Q: What surface does this antibody Fv cover on its target, a GCN5-related N-acetyltransferase from Alphaproteobacteria?

The target sequence is: MEARWLDLTRRTLPGLAQERGWPVTADHCFQRILLDAACGGCWYDHVEGRPAYARADAALLARAVALAEGAITGEVDLHALNRRSIAWRKARR

The starting Fv, numbered sequentially along each chain, is: VH: QVQLVQSGPEVKKPGASVKVSCKASGYTFEDDLISWVRQAPGQGLEWLGWIDPEARETNYAQKFQGRVTMTTDTSTSTASMELRSLRSDDTAVYYCARFSETPTDEEGGLGFSLYDPWGQGTLVTVSS VL: DIQMTQSPVSLSASVGDRVTITCRASQSIVSNLNWYQQKPGRAPKLLIYYASNLQTGGPSRFSGRGSETEFSLTISSLQPEDFATYYCQQLVSSPYTFGQGTKLEIK

Folding the sequences together gives this model.
């Protein structure tokens, strides 16, 4: 699961970003968006250890991977997820 | 105006540790990551890693894994990088840089990652 | 890791020349490549982001192009203040590696 997550966020999603007109292009940005979405909030409130992908529980990481795969198929709207991630971060501050 | 101001030069012996600090101003510190990059004399730029002040997540280049620790203090808007077990080939100027994205609008424009601005650099000299 | 290879390593040119510096990635980075200018004794300064976008306040004589694995930075008419070292950096996947640099010198 970790290897799939890293391949999706570091290679596959960045490689599609320009073609798909996605709001971000770098691996750490995709990781933020997808982990926040999987948590329903700022992921760092839900994951105690670091790095997050190694210390998150298996169900959380599986949801994040499913969201990444859904973005590839078009079932998941990364623009909407990015706006939610940003809104959660701003509300916290 | 966004600024990153780094601590002064350091002279160390092999085996010692060094801690370089980087104080940020002119933006909300938690909004962006801080990256560290070094440059040995007459050489190119070498990526060390980044730290996310909000999430307290780090990502270190594999070469430095186990020797480097990056931390932040949000109350003083300061990032720090500590490099341990110093060797003579760690002699370099160490830079911090704000690692941010260009703004996206409500229309969902593409945000691009970039390093801007950079700190002025901190020379660390490791010699016996 | 994605390796970034710049060419030439150094270049001599005269004021007014058109100069092109290239950067090649070991695998596709789409267009997620930034260019930095560094003058002696100074920190690098962002010049171009995402292959072709000139940073705010940058001189219009600088342009970037390319995608996938092949990129270039062009200075249309070289000015005295352009003598510096130029670096490319990929920002698609950690580690966010730099090219080895191209030193541009006055002829």
């Amino acid at each position: 699961m970790e290897a799939r997550w890293l391949d999706l966020t570091r290679r596959t999603l960045p490689g599609l970003a320009q073609e798909r007109g996605w709001p971000v292009t770098a691996d750490h940005c995709f990781q933020r968006i997808l982990l926040d979405a999987a948590c329903g909030g700022c992921w760092y409130d839900h994951v105690e250890g670091r790095p997050a992908y190694a210390r998150a529980d298996a169900a959380l990481l599986a949801r994040a991977v499913a969201l990444a795969e859904g973005a590839i198929t078009g079932e998941v709207d990364l623009h909407a997820l990015n706006r939610r991630s940003i809104a959660w971060r701003k509300a916290r501050r | 105006q966004v600024q990153l101001v780094q601590s002064g030069p350091e002279v160390k012996k092999p085996g010692a540790s060094v801690k370089v600090s980087c104080k940020a101003s002119g933006y909300t510190f938690e909004d962006d990551l801080i990256s560290w990059v070094r440059q040995a004399p007459g050489q190119g730029l070498e990526w060390l890693g980044w730290i996310d002040p909000e999430a307290r997540e780090t990502n270190y280049a594999q070469k430095f894994q186990g020797r480097v620790t990056m931390t932040t203090d949000t109350s003083t808007s300061t990032a720090s990088m500590e490099l341990r077990s110093l060797r003579s080939d760690d002699t370099a100027v160490y830079y911090c840089a704000r690692f941010s994205e260009t703004p996206t609008d409500e229309e969902g424009g593409l945000g691009f990652s970039l390093y801007d601005p950079w700190g002025q650099g901190t020379l660390v000299t490791v010699s016996s | 890791d994605i390796q970034m290879t710049q060419s030439p390593v150094s270049l001599s040119a005269s004021v007014g020349d058109r100069v092109t510096i290239t950067c090649r990635a070991s695998q596709s980075i789409v267009s997620n490549l930034n260019w930095y200018q560094q003058k002696p004794g100074r920190a690098p300064k962002l010049l171009i982001y995402y292959a072709s976008n000139l940073q705010t306040g940058g001189p219009s004589r600088f342009s970037g192009r390319g995608s996938e694995t092949e990129f270039s930075l062009t200075i249309s008419s070289l000015q005295p203040e352009d003598f510096a070292t130029y670096y490319c950096q990929q920002l698609v996947s950690s580690p966010y590696t730099f090219g080895q640099g191209t030193k541009l010198e006055i002829k």

A: It covers a patch of helices and loops, including the stretch from Pro23 to Cys29, the aromatic pair Trp43 and Tyr44, and several arginines. All structures and binding outcomes here are computed, not measured.

Q: Is binding weaker or stronger with light-chain Ser94→Tyr and Tyr96→Lys?

A: Much weaker, as predicted. Both original residues hydrogen-bond to target Asp27. The mutant cannot be placed reliably, so losing those bonds is only a plausible explanation.

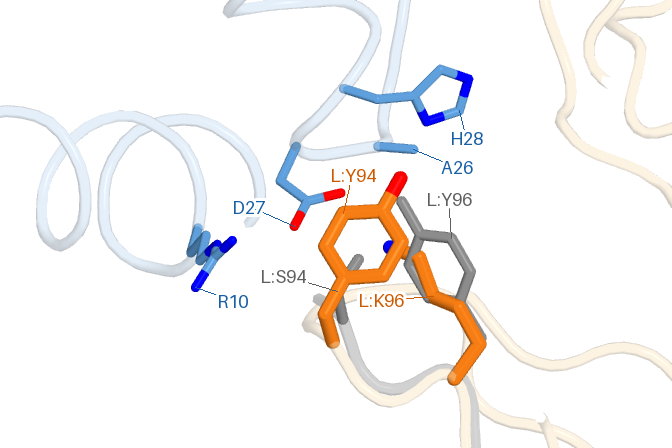
Light-chain Ser94→Tyr and Tyr96→Lys are overlaid on the parent's pose near target Arg10, Asp27 and His28, with old side chains gray, new ones orange and target residues blue. These views use one predicted model apiece and draw its polar contacts as dashes; some don't hold up in repeat predictions, and the text doesn't count them.

Q: Would heavy-chain Gly111→Thr be worth keeping?

A: Yes, predicted binding improves, and this mutant becomes the parent. Threonine keeps the backbone-to-backbone hydrogen bond with target Pro23 and adds one from its hydroxyl to that proline's backbone, which may steady CDR-H3.

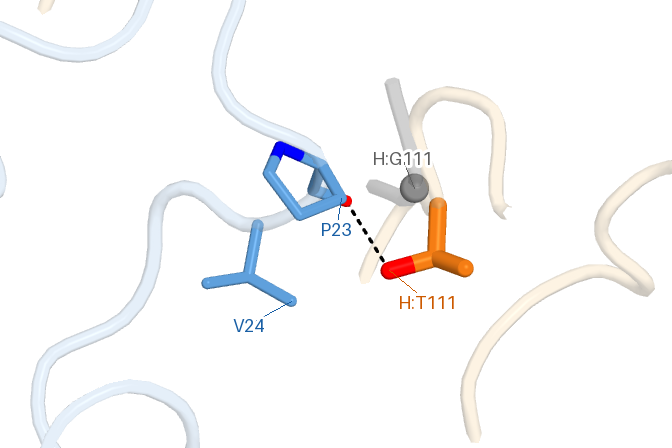
Heavy-chain Gly111→Thr appears beside target Pro23 and Val24.

Q: Is heavy-chain Asp31→Asn with light-chain Tyr96→Leu favourable or unfavourable?

A: Very unfavourable in the model. Asparagine reduces a salt bridge with target Arg93 to a hydrogen bond. Leucine loses tyrosine's hydrogen bond and packing with target Asp27, and light-chain Val92 loses its backbone bond there. Either mutation could be responsible.

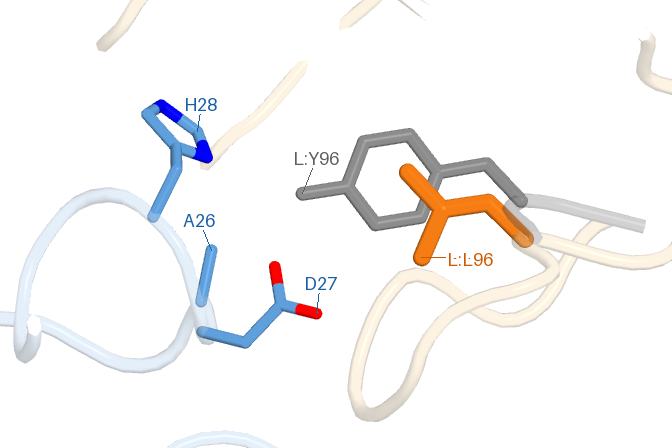
Light-chain Tyr96→Leu is shown with target Ala26, Asp27 and His28.

Q: Weaker or stronger with heavy-chain Glu101→Leu and Gly108→His?

A: Weaker, by prediction. Position 101 shifts its packing from target Cys29 to His28, while 108 stays peripheral. Heavy-chain Leu110 also loses contact with target Val24, a possible part of the cost.

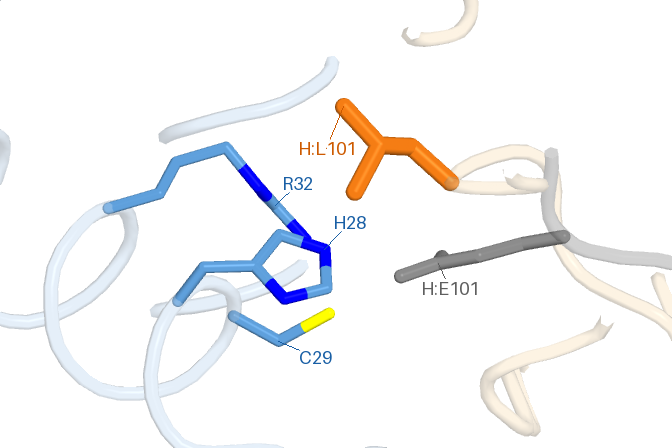
Heavy-chain Glu101→Leu appears with target His28, Cys29 and Arg32.

Q: Are heavy-chain Ala55→Asp and Ser113→Gly worth adopting?

A: No, predicted binding falls sharply. Aspartate retains alanine's contacts with target Trp43, Tyr44 and Arg50 and adds a salt bridge to Arg89. But position 113 loses its faint contacts, and heavy-chain Leu110 leaves target Pro23 and Val24. Glycine may loosen CDR-H3, or a charge may sit poorly against the aromatic rings.

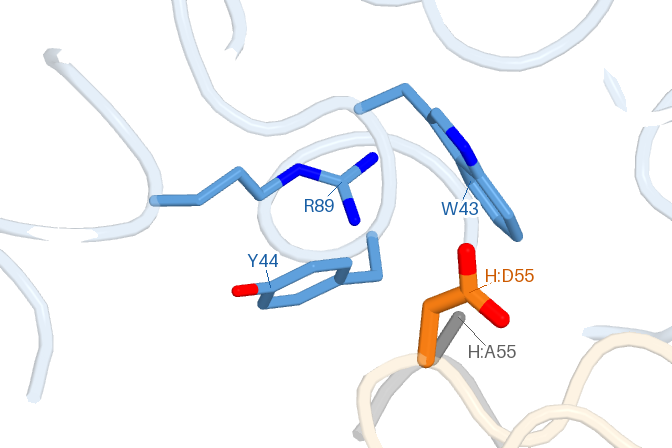
Heavy-chain Ala55→Asp is drawn with target Trp43, Tyr44 and Arg89.

Q: Is heavy-chain Phe99→Pro favourable or unfavourable?

A: It is predicted to be unfavourable. The phenyl ring rests against target His28, whereas proline makes no lasting contact. Heavy-chain Leu110 also loses its packing, suggesting that proline's constrained backbone disturbs the loop.

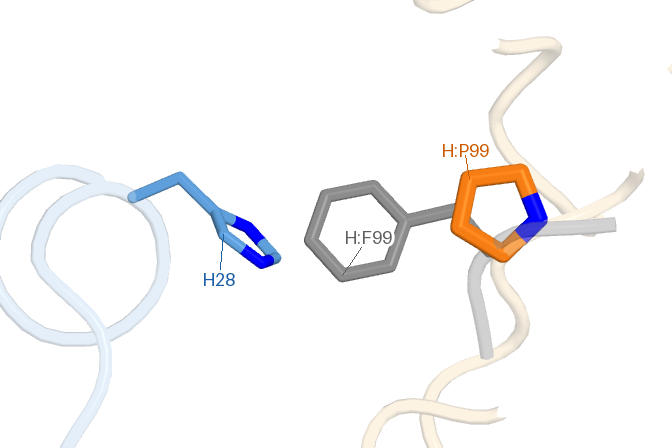
Heavy-chain Phe99→Pro is shown beside target His28.

Q: Do heavy-chain Leu110→Met and Phe112→Gly weaken or strengthen binding?

A: They strengthen predicted binding, and both join Thr111 in the parent. Methionine only grazes target Pro23 and Val24, where leucine packs, and neither residue at 112 holds a contact. Heavy-chain Glu101 gains a hydrogen bond to target His28, so the loop may settle better, though neither mutation can be credited alone.

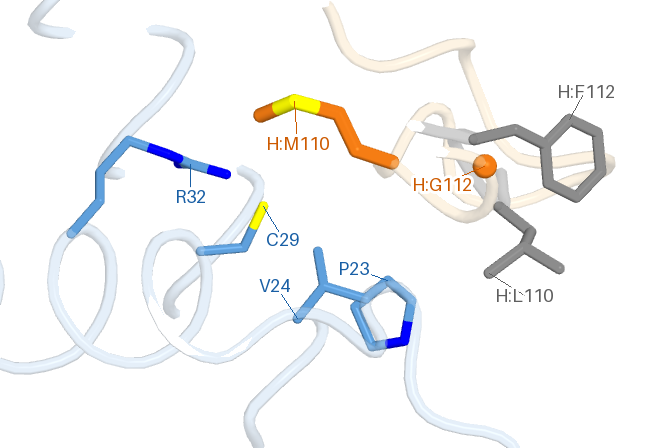
Heavy-chain Leu110→Met and Phe112→Gly appear near target Pro23, Val24, Cys29 and Arg32, with the old binder overlaid on the new pose.

Q: Would heavy-chain Ser113→Thr with light-chain Val92→Ser be worth keeping?

A: No, modelled binding drops steeply. Serine keeps valine's backbone bond to target Asp27 but loses its packing against Pro14, and position 113 remains marginal. Despite new hydrogen bonds elsewhere, heavy-chain Glu54 loses its salt bridge to target Arg89.

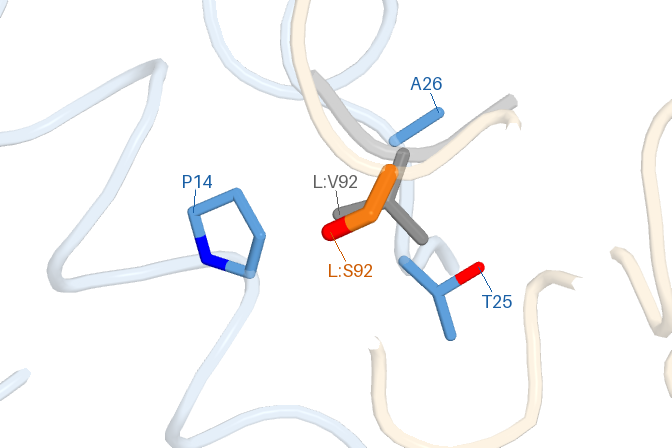
Light-chain Val92→Ser is drawn with target Pro14, Thr25 and Ala26.

Q: Is light-chain Val92→Ser favourable on its own?

A: No, it is computed to be unfavourable. Both the packing against target Pro14 and the bond to Asp27 fade, suggesting that proline's ring needs a nonpolar partner. The pair fares worse still, so heavy-chain Thr113 probably adds a cost.

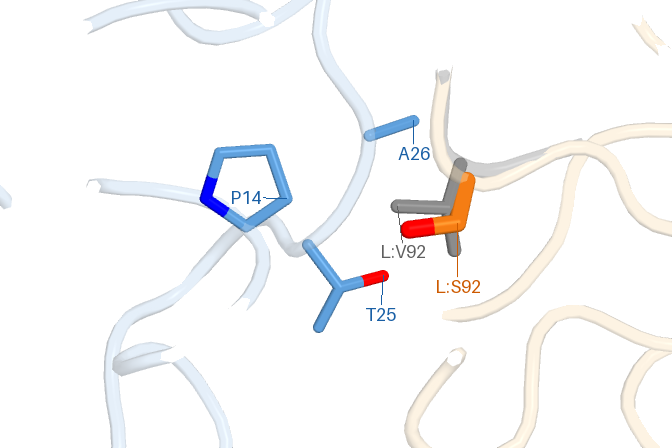
Light-chain Val92→Ser alone appears beside target Pro14, Thr25 and Ala26.

Q: Weaker or stronger with heavy-chain Ser113→Thr and light-chain Val30→Thr?

A: The prediction is weaker. Position 30 keeps its contact with target Gln18 and adds Gly15, but heavy-chain Glu101 loses its bond to target His28. Threonine at 113 only skims the target, yet its branching might disturb CDR-H3.

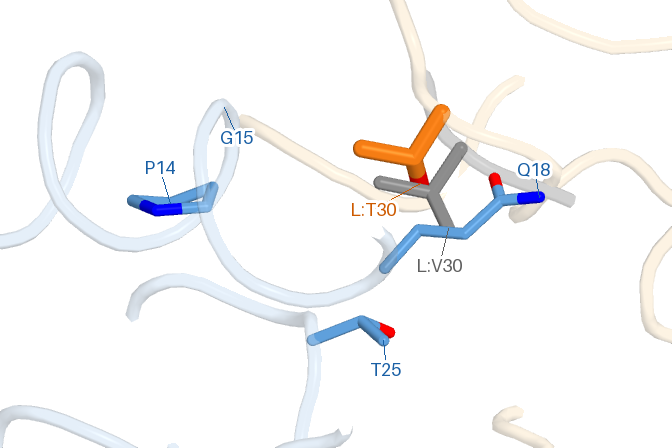
Light-chain Val30→Thr is shown with target Pro14, Gly15, Gln18 and Thr25.

Q: Should heavy-chain Trp50→Leu and Thr104→Leu be kept?

A: No, expected binding declines. Leucine fails to replace tryptophan's packing against target His28, and position 104 has no stable contact either way. CDR-H2 contacts also rearrange, but the missing ring is a likely cause.

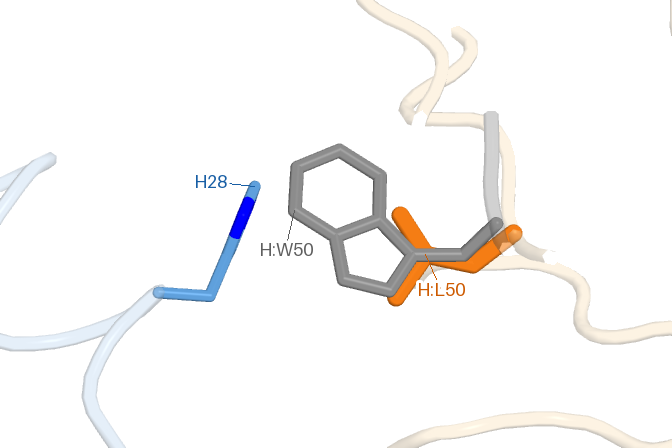
Heavy-chain Trp50→Leu appears beside target His28.

Q: Is light-chain Ser93→Glu favourable or unfavourable?

A: Strongly unfavourable, the model says. Serine hydrogen-bonds to the backbone of target Arg10, while glutamate merely brushes Arg10 and Arg11, forming no salt bridge. The bond from heavy-chain Glu101 to target His28 also goes. A short hydroxyl seems to matter more here than complementary charge.

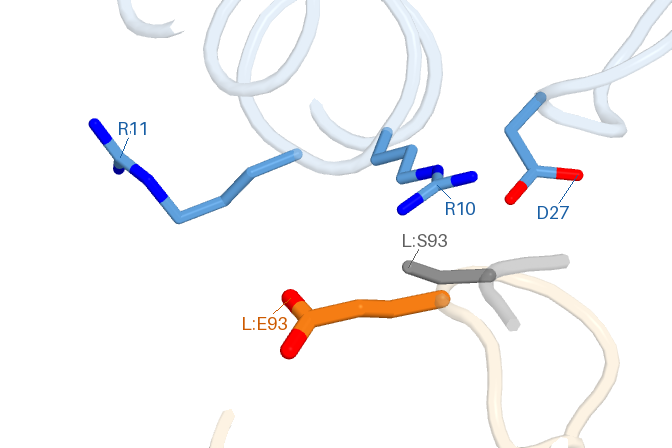
Light-chain Ser93→Glu is drawn with target Arg10, Arg11 and Asp27.

Q: Is binding weaker or stronger with light-chain Tyr50→Lys and Ser93→Lys?

A: Far weaker in the prediction. Position 50 stops packing against target Thr25, position 93 again loses its bond to Arg10, and several heavy-chain contacts vanish. Long side chains of either charge appear to fit poorly at 93, although the lost tyrosine may contribute.

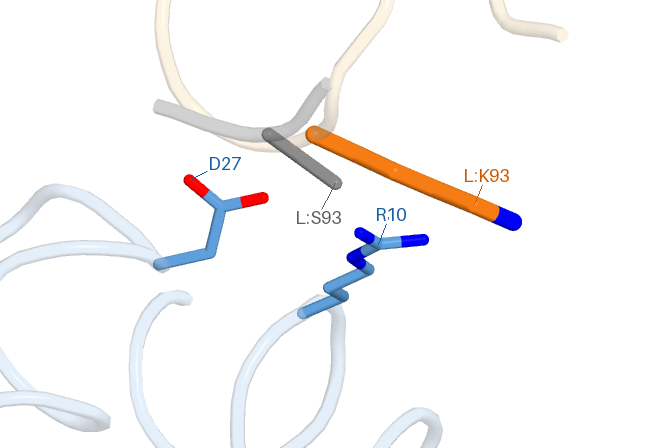
Light-chain Ser93→Lys appears with target Arg10 and Asp27.

Q: Are heavy-chain Gly109→Ser and light-chain Ser94→Thr worth adopting?

A: No, predicted binding declines greatly. Threonine preserves serine's hydrogen bonds to target Asp27, and position 109 loses only a glancing touch with Pro23. The contacts do not explain this drop.

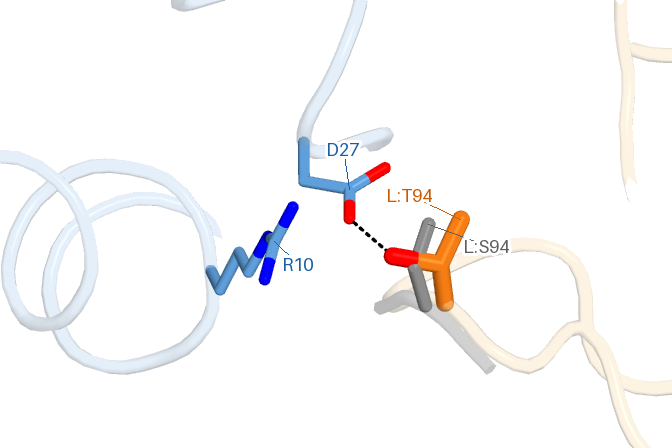
Light-chain Ser94→Thr is shown near target Arg10 and Asp27.

Q: Are light-chain Val92→Arg and Tyr96→Thr favourable or unfavourable?

A: Highly unfavourable, as modelled. The pose shifts, both positions release target Asp27, and the packing against Pro14 is lost. The new arginine only grazes target Arg92 and Arg93. CDR-L3 probably helps set the binder's orientation.

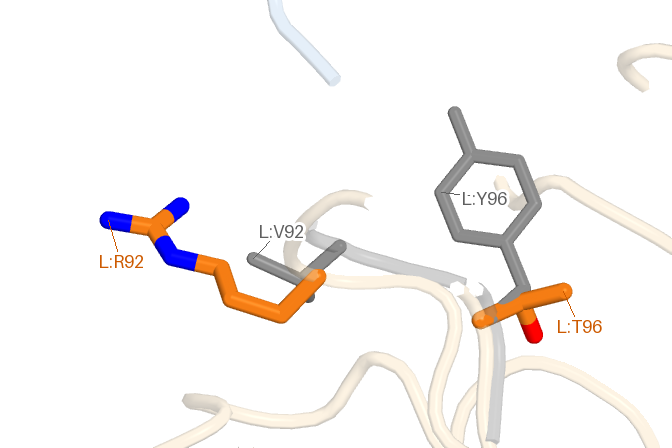
Light-chain Val92→Arg and Tyr96→Thr are shown with the old binder overlaid on the new pose.

Q: Weaker or stronger with heavy-chain Trp50→Leu and Phe99→Tyr?

A: Predicted binding is weaker. Tyrosine keeps the ring contact with target His28 and adds a hydrogen bond, but leucine again loses touch with that histidine, and heavy-chain Glu54 loses its bridge to target Arg89. Any benefit from tyrosine may be masked by the loss of tryptophan.

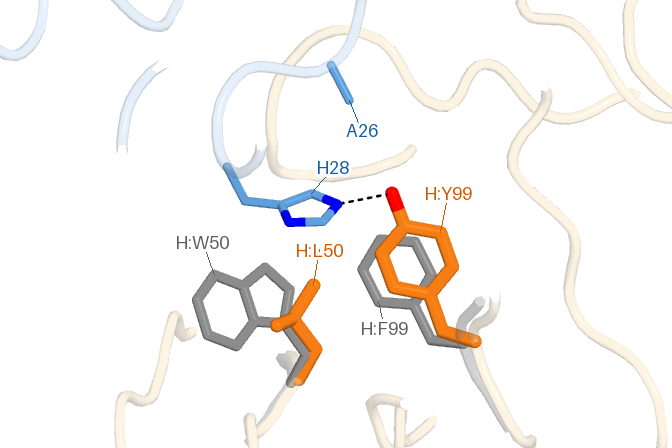
Heavy-chain Trp50→Leu and Phe99→Tyr appear with target Ala26 and His28.

Q: Which design is best overall?

A: The one carrying heavy-chain Leu110→Met, Gly111→Thr and Phe112→Gly. It is predicted to bind far better than the starting Fv, with a confidently modelled interface.

Its sequence is: VH: QVQLVQSGPEVKKPGASVKVSCKASGYTFEDDLISWVRQAPGQGLEWLGWIDPEARETNYAQKFQGRVTMTTDTSTSTASMELRSLRSDDTAVYYCARFSETPTDEEGGMTGSLYDPWGQGTLVTVSS VL: DIQMTQSPVSLSASVGDRVTITCRASQSIVSNLNWYQQKPGRAPKLLIYYASNLQTGGPSRFSGRGSETEFSLTISSLQPEDFATYYCQQLVSSPYTFGQGTKLEIK

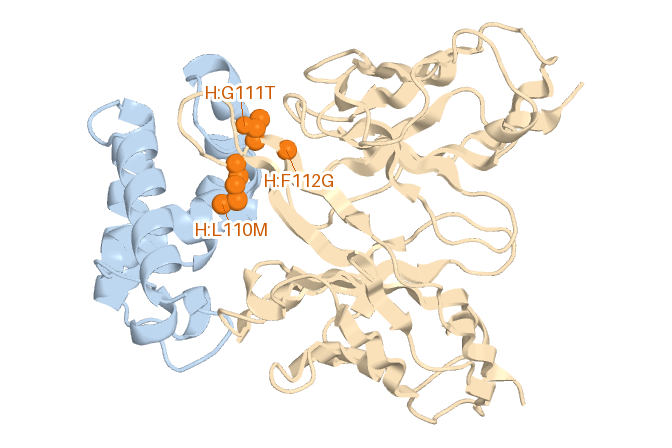
The whole complex shows the target in pale blue, the binder in pale orange and the mutated side chains as orange spheres.

Q: What does this target want from a binder?

A: The predictions favour hydrogen bonds to target Asp27 from light-chain Ser94 and Tyr96, supported by nonpolar light-chain Val92 against target Pro14 and small light-chain Ser93 at the backbone of target Arg10. They favour aromatic rings, heavy-chain Trp50 and Phe99, against target His28, with heavy-chain Glu101 bonding to it. Acidic heavy-chain Asp31 and Glu54 pair with target Arg93, the latter also with Arg89, while small heavy-chain Ala55 fits against target Trp43 and Tyr44.

The predicted gains lie in CDR-H3, with methionine, threonine and glycine at 110 to 112, where the threonine's backbone now bonds to target Thr25. The predictions argue against removing the rings around target His28, putting long charged residues into CDR-L3, or replacing heavy-chain Ser113, though that serine changes only alongside other mutations.